Nanobody replacements against a MoaD/ThiS family protein

Target, a MoaD/ThiS family protein from Chloroflexota: MQVNFYADLRPLAGGKTVDLNVSAPVTARQALASITRTRPALAEKIWTASGELYDHIHVFINGRQSVFLPQGMETPVQAEDTLDVFPPVGGGSER

Starting nanobody, numbered sequentially along the chain: EVQLVESGGGLVQAGGSLRLSCVASGIIISDYVLAWYRQPPGNERDWVATIIEERTYYADSVKGRFTVSRDNAKNTLYLQMNSLEPEDTATYYCWDPSHYIWGQGTLVTVSS

The predicted pose of the binder on its target:
């Protein structure tokens, strides 16, 4: 499956798109967590210290915003699915 | 101040076509995610389409009939609706997820 990162998340992800090989059903949360496990700078932007997704990080599952889906980030995803991950508006500069 | 203003709604016979517009101000839409939602009478808002950069996504119920696009020179999002059915009757809204802003909506009524 493809996970696309936008704005200042792209360099932290190592490019626009990360391909994740999924062999069994996982949730959108699990897919994103798998990618960030090996990318600590990206993980710091996406997850709070308690392991929750930051409210200002927006995740789209096949074009549907996760907060409007019945299962949210627990929505099951498959190999043909696409995630799009957005940071806060304005492409934050580090301060 | 981000604002979204929809237009182009109206009454159309089944099988007809309409093009909806959503004019944005306070943002440049070329690099933003924007979406169309619709609210049928007496029902909740349903997702219709999303545009992210060059990629487009559609609800199964509208795939092949509706096309989302944008015109960066006019800072405008479009929804071209073809082969309209009575089930497409709804108020159509632009959605900007980054600013949590809905437009005010434009009513589409499809008569049989």
């Amino acid at each position: 499956m493809q996970v696309n990162f936008y704005a200042d998340l792209r360099p932290l992800a190592g490019g626009k798109t990360v391909d994740l090989n999924v062999s069994a059903p996982v949730t959108a949360r699990q897919a994103l967590a798998s990618i960030t496990r090996t990318r600590p700078a990206l993980a710091e932007k996406i997850w709070t210290a308690s392991g929750e997704l930051y409210d200002h990080i927006h995740v789209f599952i096949n074009g549907r915003q996760s907060v409007f889906l019945p299962q949210g980030m627990e929505t099951p995803v498959q190999a043909e699915d696409t995630l799009d991950v957005f940071p806060p508006v304005g492409g934050g500069s580090e301060r | 101040e981000v604002q979204l203003v929809e237009s182009g709604g109206g009454l159309v016979q089944a099988g007809g076509s309409l093009r909806l517009s959503c004019v944005a101000s306070g943002i440049i839409i070329s690099d933003y995610v924007l979406a169309w939602y619709r609210q049928p009478p007496g029902n909740e808002r349903d997702w219709v389409a999303t545009i992210i950069e060059e990629r487009t996504y559609y609800a199964d119920s509208v795939k092949g009939r509706f096309t989302v696009s944008r015109d960066n020179a006019k800072n405008t999002l479009y929804l071209q609706m073809n082969s309209l059915e009575p089930e497409d009757t709804a108020t159509y809204y632009c959605w900007d997820p980054s600013h949590y802003i809905w437009g005010q909506g434009t009513l589409v009524t499809v008569s049989s």

All structures and binding outcomes here are computed predictions, not measurements.

Problem 1. How does Ile52Tyr/Tyr57Trp/Ser98Asn/Tyr100Ile compare with the starting binder? Solution. Predicted affinity falls sharply, so the start remains the working design. In CDR2, Ile52 packs against target Tyr6, Phe60, Asp84 and Phe86, whereas tyrosine keeps only Tyr6 and Phe86. Trp57 lacks Tyr57's hydrogen bond to target Asp84. Asn98 gains hydrogen bonds, but the pose shifts, perhaps to accommodate the larger rings.

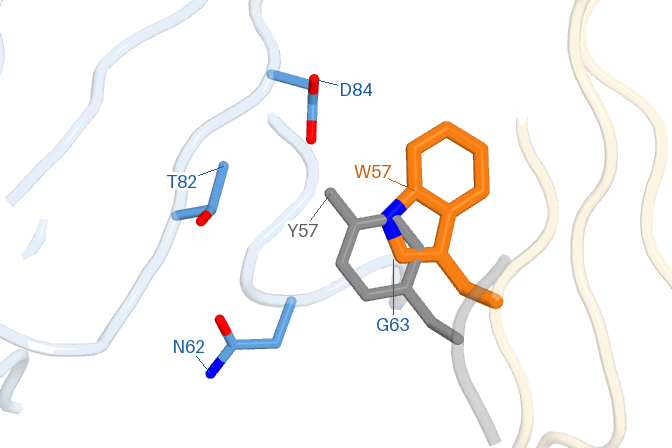
Tyr57Trp beside target Asn62, Gly63 and Asp84, with the old side chain gray, the new orange and the target blue. Only one of the repeated predictions is pictured each time, with dashes for its possible hydrogen bonds; a bond that most other predictions lack is treated as absent in the text.

Problem 2. What does Val33Ile/Thr50Ala/Ile52Val/Arg55Tyr do? Solution. It brings a large fall in predicted affinity, with no reliable binding pose. Alanine lacks the hydroxyl with which Thr50 can hydrogen-bond to the target's Gly63 backbone. Positions 33 and 52, both against target Phe60 and Phe86, also change size. Any of these could contribute.

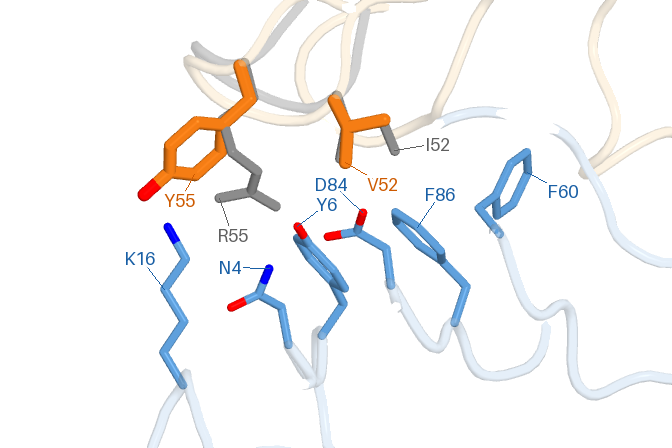
Ile52Val/Arg55Tyr overlaid on the earlier pose, near target Tyr6, Phe60 and Phe86.

Problem 3. What follows from Ser98Asn/Tyr100Glu in CDR3? Solution. Predicted affinity rises, and this variant becomes the working design. Asn98 touches target Val89 as serine did, and Glu100, like tyrosine, only grazes target His58. These contacts do not explain the gain.

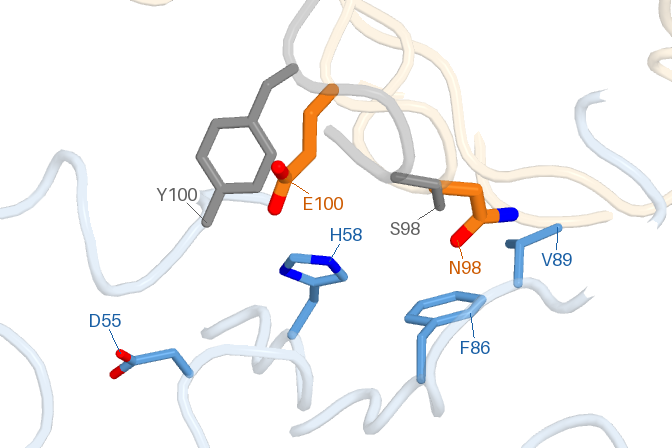
Ser98Asn/Tyr100Glu near target His58 and Val89.

Problem 4. How does Val33Trp/Trp95Leu fare? Solution. The variant is set aside because predicted affinity falls. Leu95 still meets target Phe68 but cannot replace tryptophan's hydrogen bond to target Gln65. Trp33, in CDR1, adds contacts with target His58 and Gln65, yet binder Pro97 and Asn98 lose their packing, suggesting that its bulk displaces CDR3.

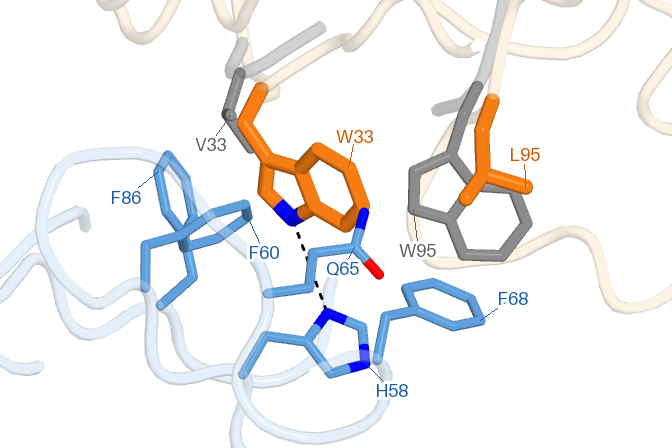
Val33Trp/Trp95Leu with target His58, Phe60, Gln65 and Phe68.

Problem 5. What is the effect of Gly26Gln/Ile52Glu/Arg55Leu/His99Asp? Solution. Predicted affinity falls steeply, and no pose is dependable. Positions 26 and 99 had little or no target contact, so the likelier causes lie in CDR2. Glu52 would put a negative charge among the target's aromatic rings and beside its Asp84. Leucine cannot reproduce the bonds Arg55 makes in the working design: a hydrogen bond to target Tyr6 and a salt bridge to Asp84.

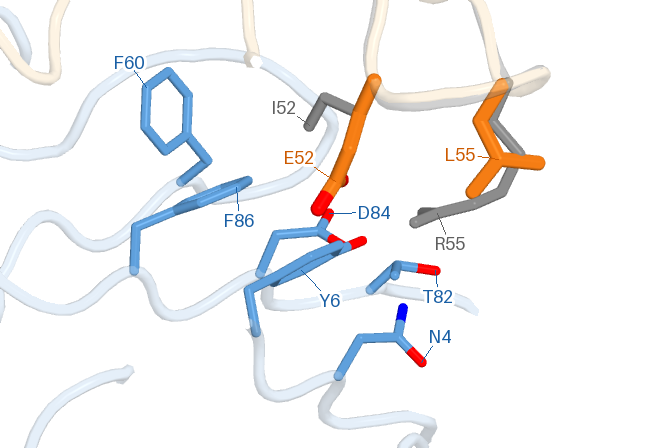
Ile52Glu/Arg55Leu superimposed on the earlier pose, near target Tyr6, Phe60 and Asp84.

Problem 6. What happens with Ile52Asp/Arg55Thr? Solution. Again the fall in predicted affinity is large and the pose uncertain. These two positions are therefore enough to disrupt the model, though their effects cannot be separated. Burying a carboxylate near target Asp84 while removing that residue's positive partner is probably costly.

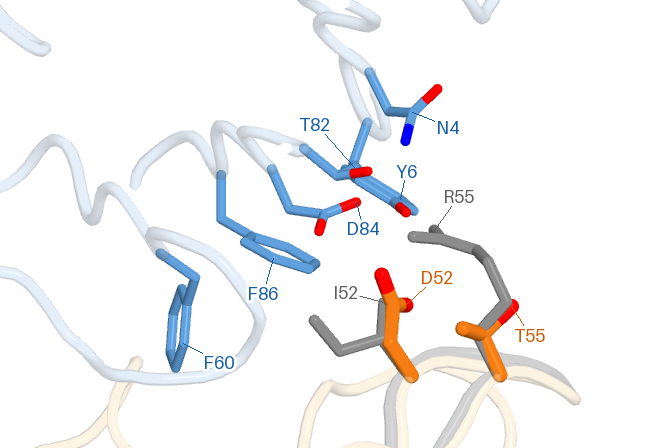
Ile52Asp/Arg55Thr placed on the earlier pose, near target Tyr6, Asp84 and Phe86.

Problem 7. Where does Tyr57His/Glu100Asn lead? Solution. Predicted affinity falls. His57 keeps tyrosine's packing on the target's Asn62–Gly63 loop and adds a backbone hydrogen bond, while Asn100 makes no lasting contact. Elsewhere, binder Tyr37, Trp47 and Trp95 lose contacts with target Phe68, Gly63 and Gln65 respectively, which may outweigh the new bond.

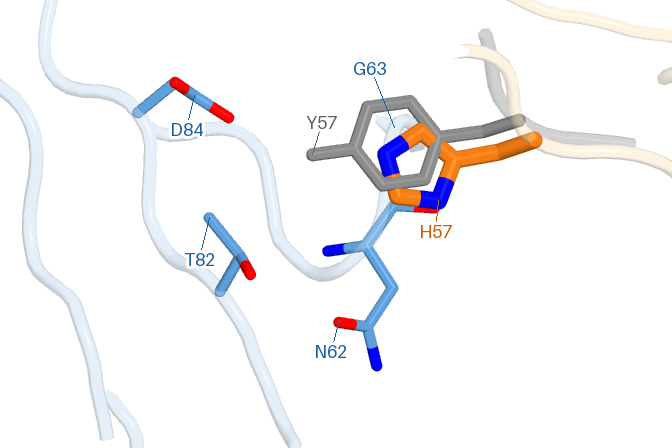
Tyr57His beside target Asn62 and Gly63.

Problem 8. How does the binder respond to Ile52Asp/Glu53Asp/Tyr57Asp/Glu100Asp? Solution. Predicted affinity falls a long way, leaving no trustworthy pose. Aspartates at 52 and 57 would trade packing surface for charge near target Asp84. The shorter Asp53 may also struggle to maintain Glu53's salt bridges with target Arg10 and Lys16.

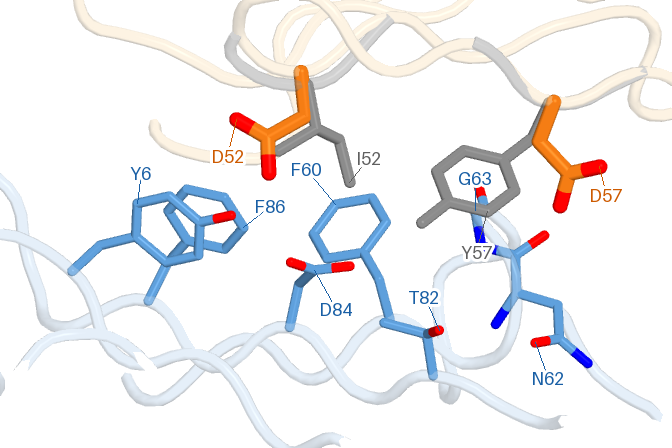
Ile52Asp/Tyr57Asp overlaid on the earlier pose, near target Phe60, Asn62 and Asp84.

Problem 9. What comes of Thr50Tyr/Tyr57Gln? Solution. A steep fall in predicted affinity results, and the binder cannot be placed reliably. Thr50 lies against target Gly63 and bonds to its backbone, an approach probably too close for a tyrosine ring. Gln57 also removes an aromatic face from the same target loop.

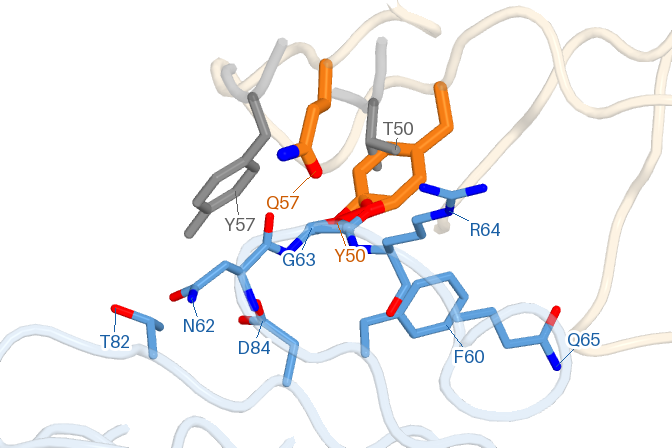
Thr50Tyr/Tyr57Gln near target Phe60, Asn62 and Gly63.

Problem 10. What does Tyr57Arg/Asn98Ser change? Solution. Predicted affinity falls. Arg57 still lies on target Asn62 and Gly63, Ser98 still touches target Val89, and binder Glu100 even gains a hydrogen bond to target His58. The contacts leave this decline unexplained.

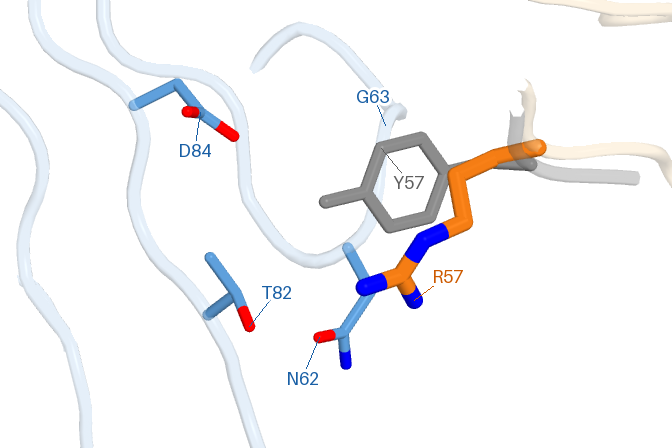
Tyr57Arg near target Asn62, Gly63 and Asp84.

Problem 11. How does Tyr57Arg/Pro97Gln perform? Solution. Here predicted affinity falls heavily. Arg57 adds a hydrogen bond to target Thr82, and Gln97 retains contact with target His58 and Phe60, but binder Trp47 leaves target Gly63. Since the previous variant also carries Arg57 and suffers less, a polar side chain against Phe60 may be an added cost, although position 98 differs too.

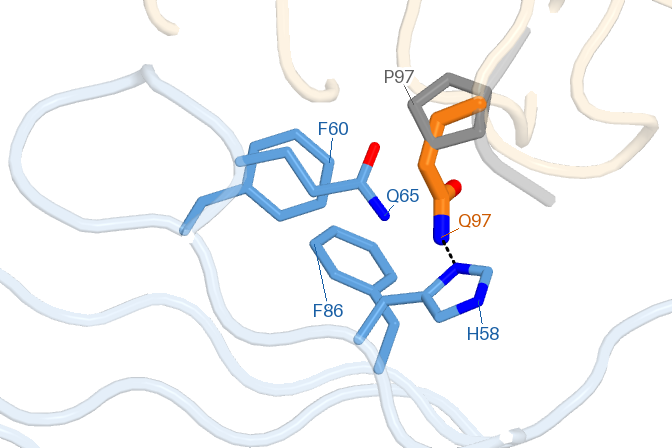
Pro97Gln beside target His58 and Phe60.

Problem 12. What results from Tyr32Gln/Asn98Ile? Solution. Predicted affinity rises, making this the new working design. Asn98 packed only against target Val89, while isoleucine also reaches His58 and Phe86. A branched hydrocarbon plausibly suits this largely nonpolar patch. Gln32 gives up only a glancing contact with Val89, but its contribution is not isolated.

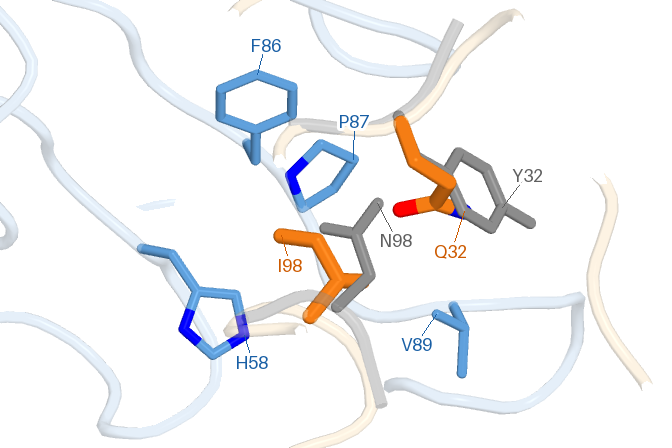
Tyr32Gln/Asn98Ile near target His58, Phe86 and Val89.

Problem 13. What is the outcome of Ile52Leu/Pro97Val? Solution. Predicted affinity falls, so the working design stands. Val97 extends proline's packing on target Phe60 to His58 and Gln65. However, Leu52 misses target Phe86, which isoleucine reached, and binder Glu53 loses its salt bridge to target Lys16. Leucine's different branching may fit poorly among its present neighbors.

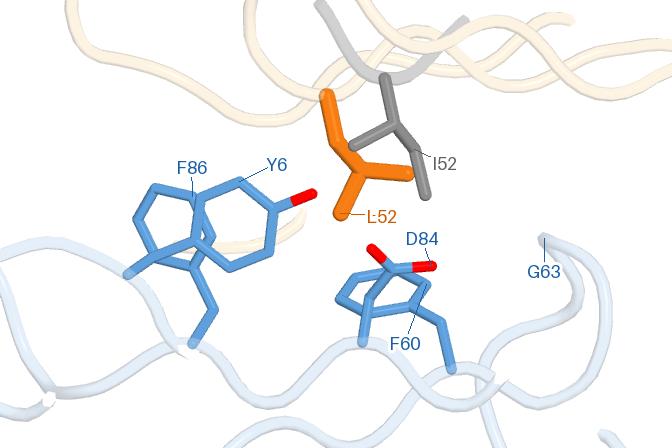
Ile52Leu among target Tyr6, Phe60, Asp84 and Phe86.

Problem 14. How does Thr50Ser/Tyr57Asp/Trp95Phe/Ile98Tyr compare? Solution. There is a large fall in predicted affinity. Ser50 preserves threonine's contacts, but Phe95 cannot hydrogen-bond to target Gln65, Tyr98 misses target His58, and binder Trp102 loses target Phe68. Asp57 keeps its loop contacts while bringing negative charge near target Asp84. The cost may be spread among these changes.

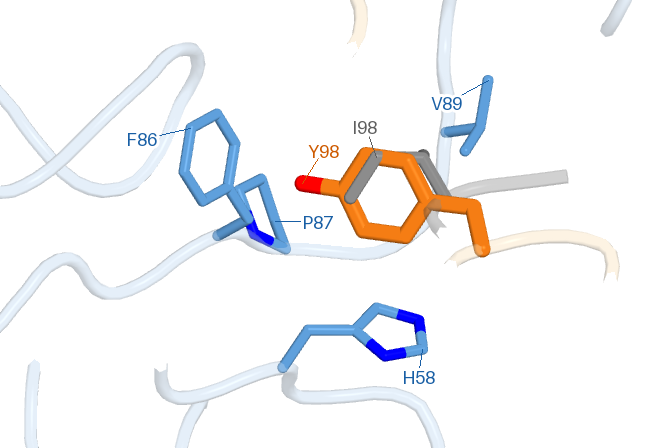
Ile98Tyr near target His58, Phe86 and Val89.

Problem 15. What happens with Gln32Gly/Val33Ala/Ile52Leu/Pro97Val? Solution. Predicted affinity rises, and all four replacements enter the working design. Ala33 keeps target Phe86 but gives up Phe60, which binder Thr50 now touches. Leu52 reaches target Tyr6, Phe60, Asp84 and Phe86, and Val97 covers His58, Phe60 and Gln65. Binder Arg55 loses its salt bridge but hydrogen-bonds to target Asn4. Only Gly32 and Ala33 distinguish this variant from variant 13, so that pair makes the difference, perhaps by giving Leu52 and Val97 room to settle.

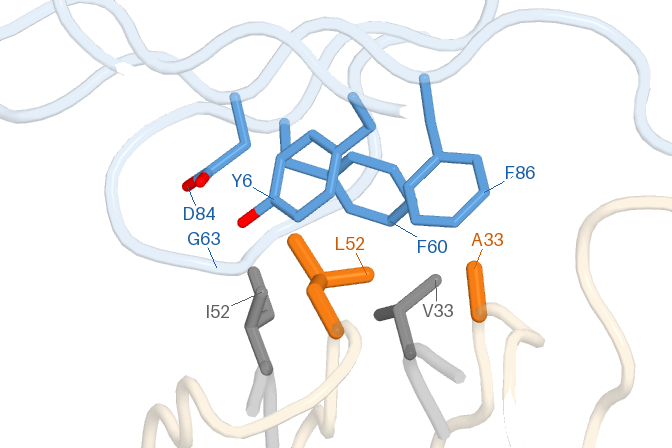
Val33Ala/Ile52Leu with target Tyr6, Phe60 and Phe86.

Problem 16. What does Asp31Tyr/Gly32Tyr/Trp95Val/Ile98Asn do? Solution. Predicted affinity falls markedly. Val95 loses both of tryptophan's target partners, Gln65 and Phe68, and Asn98 exchanges packing on target Phe86 and Val89 for contact with His58. Tyr31 only brushes the surface. Tyr32 gains target Val89 and a backbone hydrogen bond to Gly90, apparently too little to compensate.

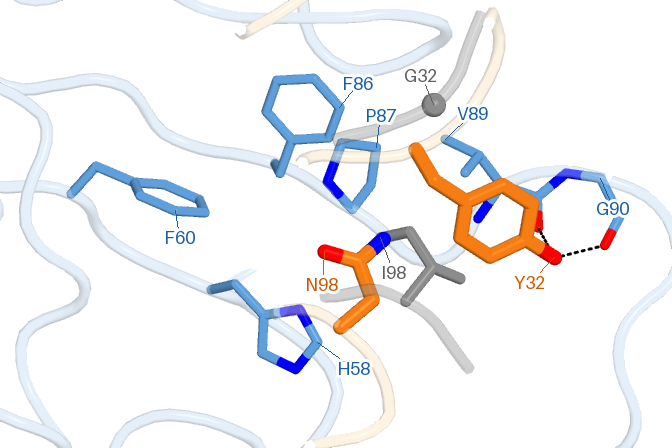
Gly32Tyr/Ile98Asn near target His58, Val89 and Gly90.

Problem 17. What follows from Arg55Tyr/Val97Asp? Solution. Predicted affinity falls far, and no convincing pose emerges. Arg55 hydrogen-bonds to target Asn4, Tyr6 and Thr17, a network that tyrosine's single hydroxyl is unlikely to match. Asp97 would press a charge against target Phe60, where valine packed. Either could be responsible.

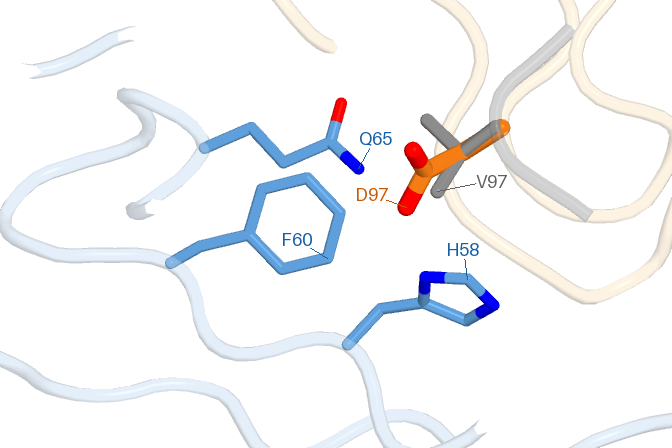
Val97Asp superimposed on the earlier pose, beside target His58, Phe60 and Gln65.

Problem 18. How does Thr50Leu/Arg55His fare? Solution. Predicted affinity falls. Leu50 keeps the packing on target Phe60 and Gly63 but loses the backbone hydrogen bond. His55 avoids arginine's like-charge approach to target Arg10, yet retains only the Tyr6 hydrogen bond. The lost polar contacts probably outweigh that relief.

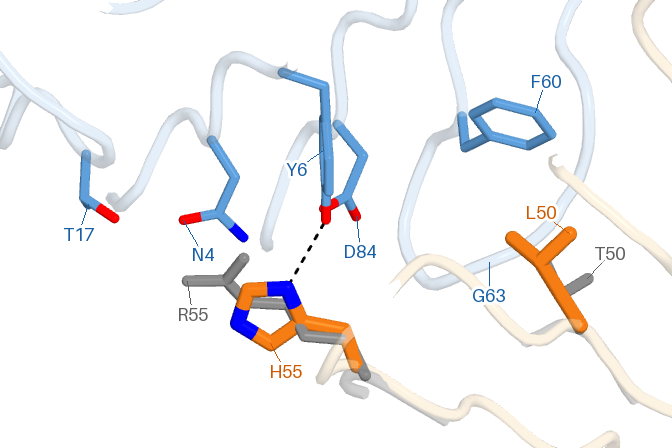
Thr50Leu/Arg55His near target Asn4, Tyr6, Thr17 and Gly63.

The best design is variant 15, with a confidently modelled interface and predicted affinity far above that of the start. It carries Tyr32Gly/Val33Ala/Ile52Leu/Pro97Val/Ser98Ile/Tyr100Glu.

Final sequence: EVQLVESGGGLVQAGGSLRLSCVASGIIISDGALAWYRQPPGNERDWVATILEERTYYADSVKGRFTVSRDNAKNTLYLQMNSLEPEDTATYYCWDVIHEIWGQGTLVTVSS

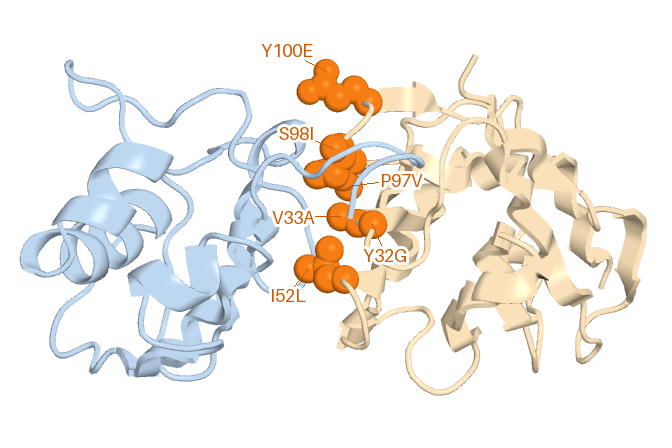
The final complex, with the target pale blue, the binder pale orange and side chains that differ from the start as orange spheres.

The predictions favor a binder that covers the target's exposed strand face, around Tyr6, Phe60 and Phe86, and neighboring Val89 with aliphatic side chains: Leu52, Val97 and Ile98. The Leu52 and Val97 pair is favored when binder positions 32 and 33 are small.

Around this core, the models favor Thr50 bonding to the target's Gly63 backbone, with binder Trp47 and Tyr57 lying along the same loop. Acidic Glu53 pairs with target Arg10, and long, polar Arg55 reaches target Asn4, Tyr6 and Thr17. Trp95 bonds to target Gln65 and joins binder Tyr37 and Trp102 around target Phe68.

The predictions disfavor variants with acidic residues at binder positions 52, 57 or 97, large rings at 33, 50 or 52, or any tested replacement of Arg55, Tyr57 or Trp95. Because every variant combines replacements, these preferences for individual positions remain inferences.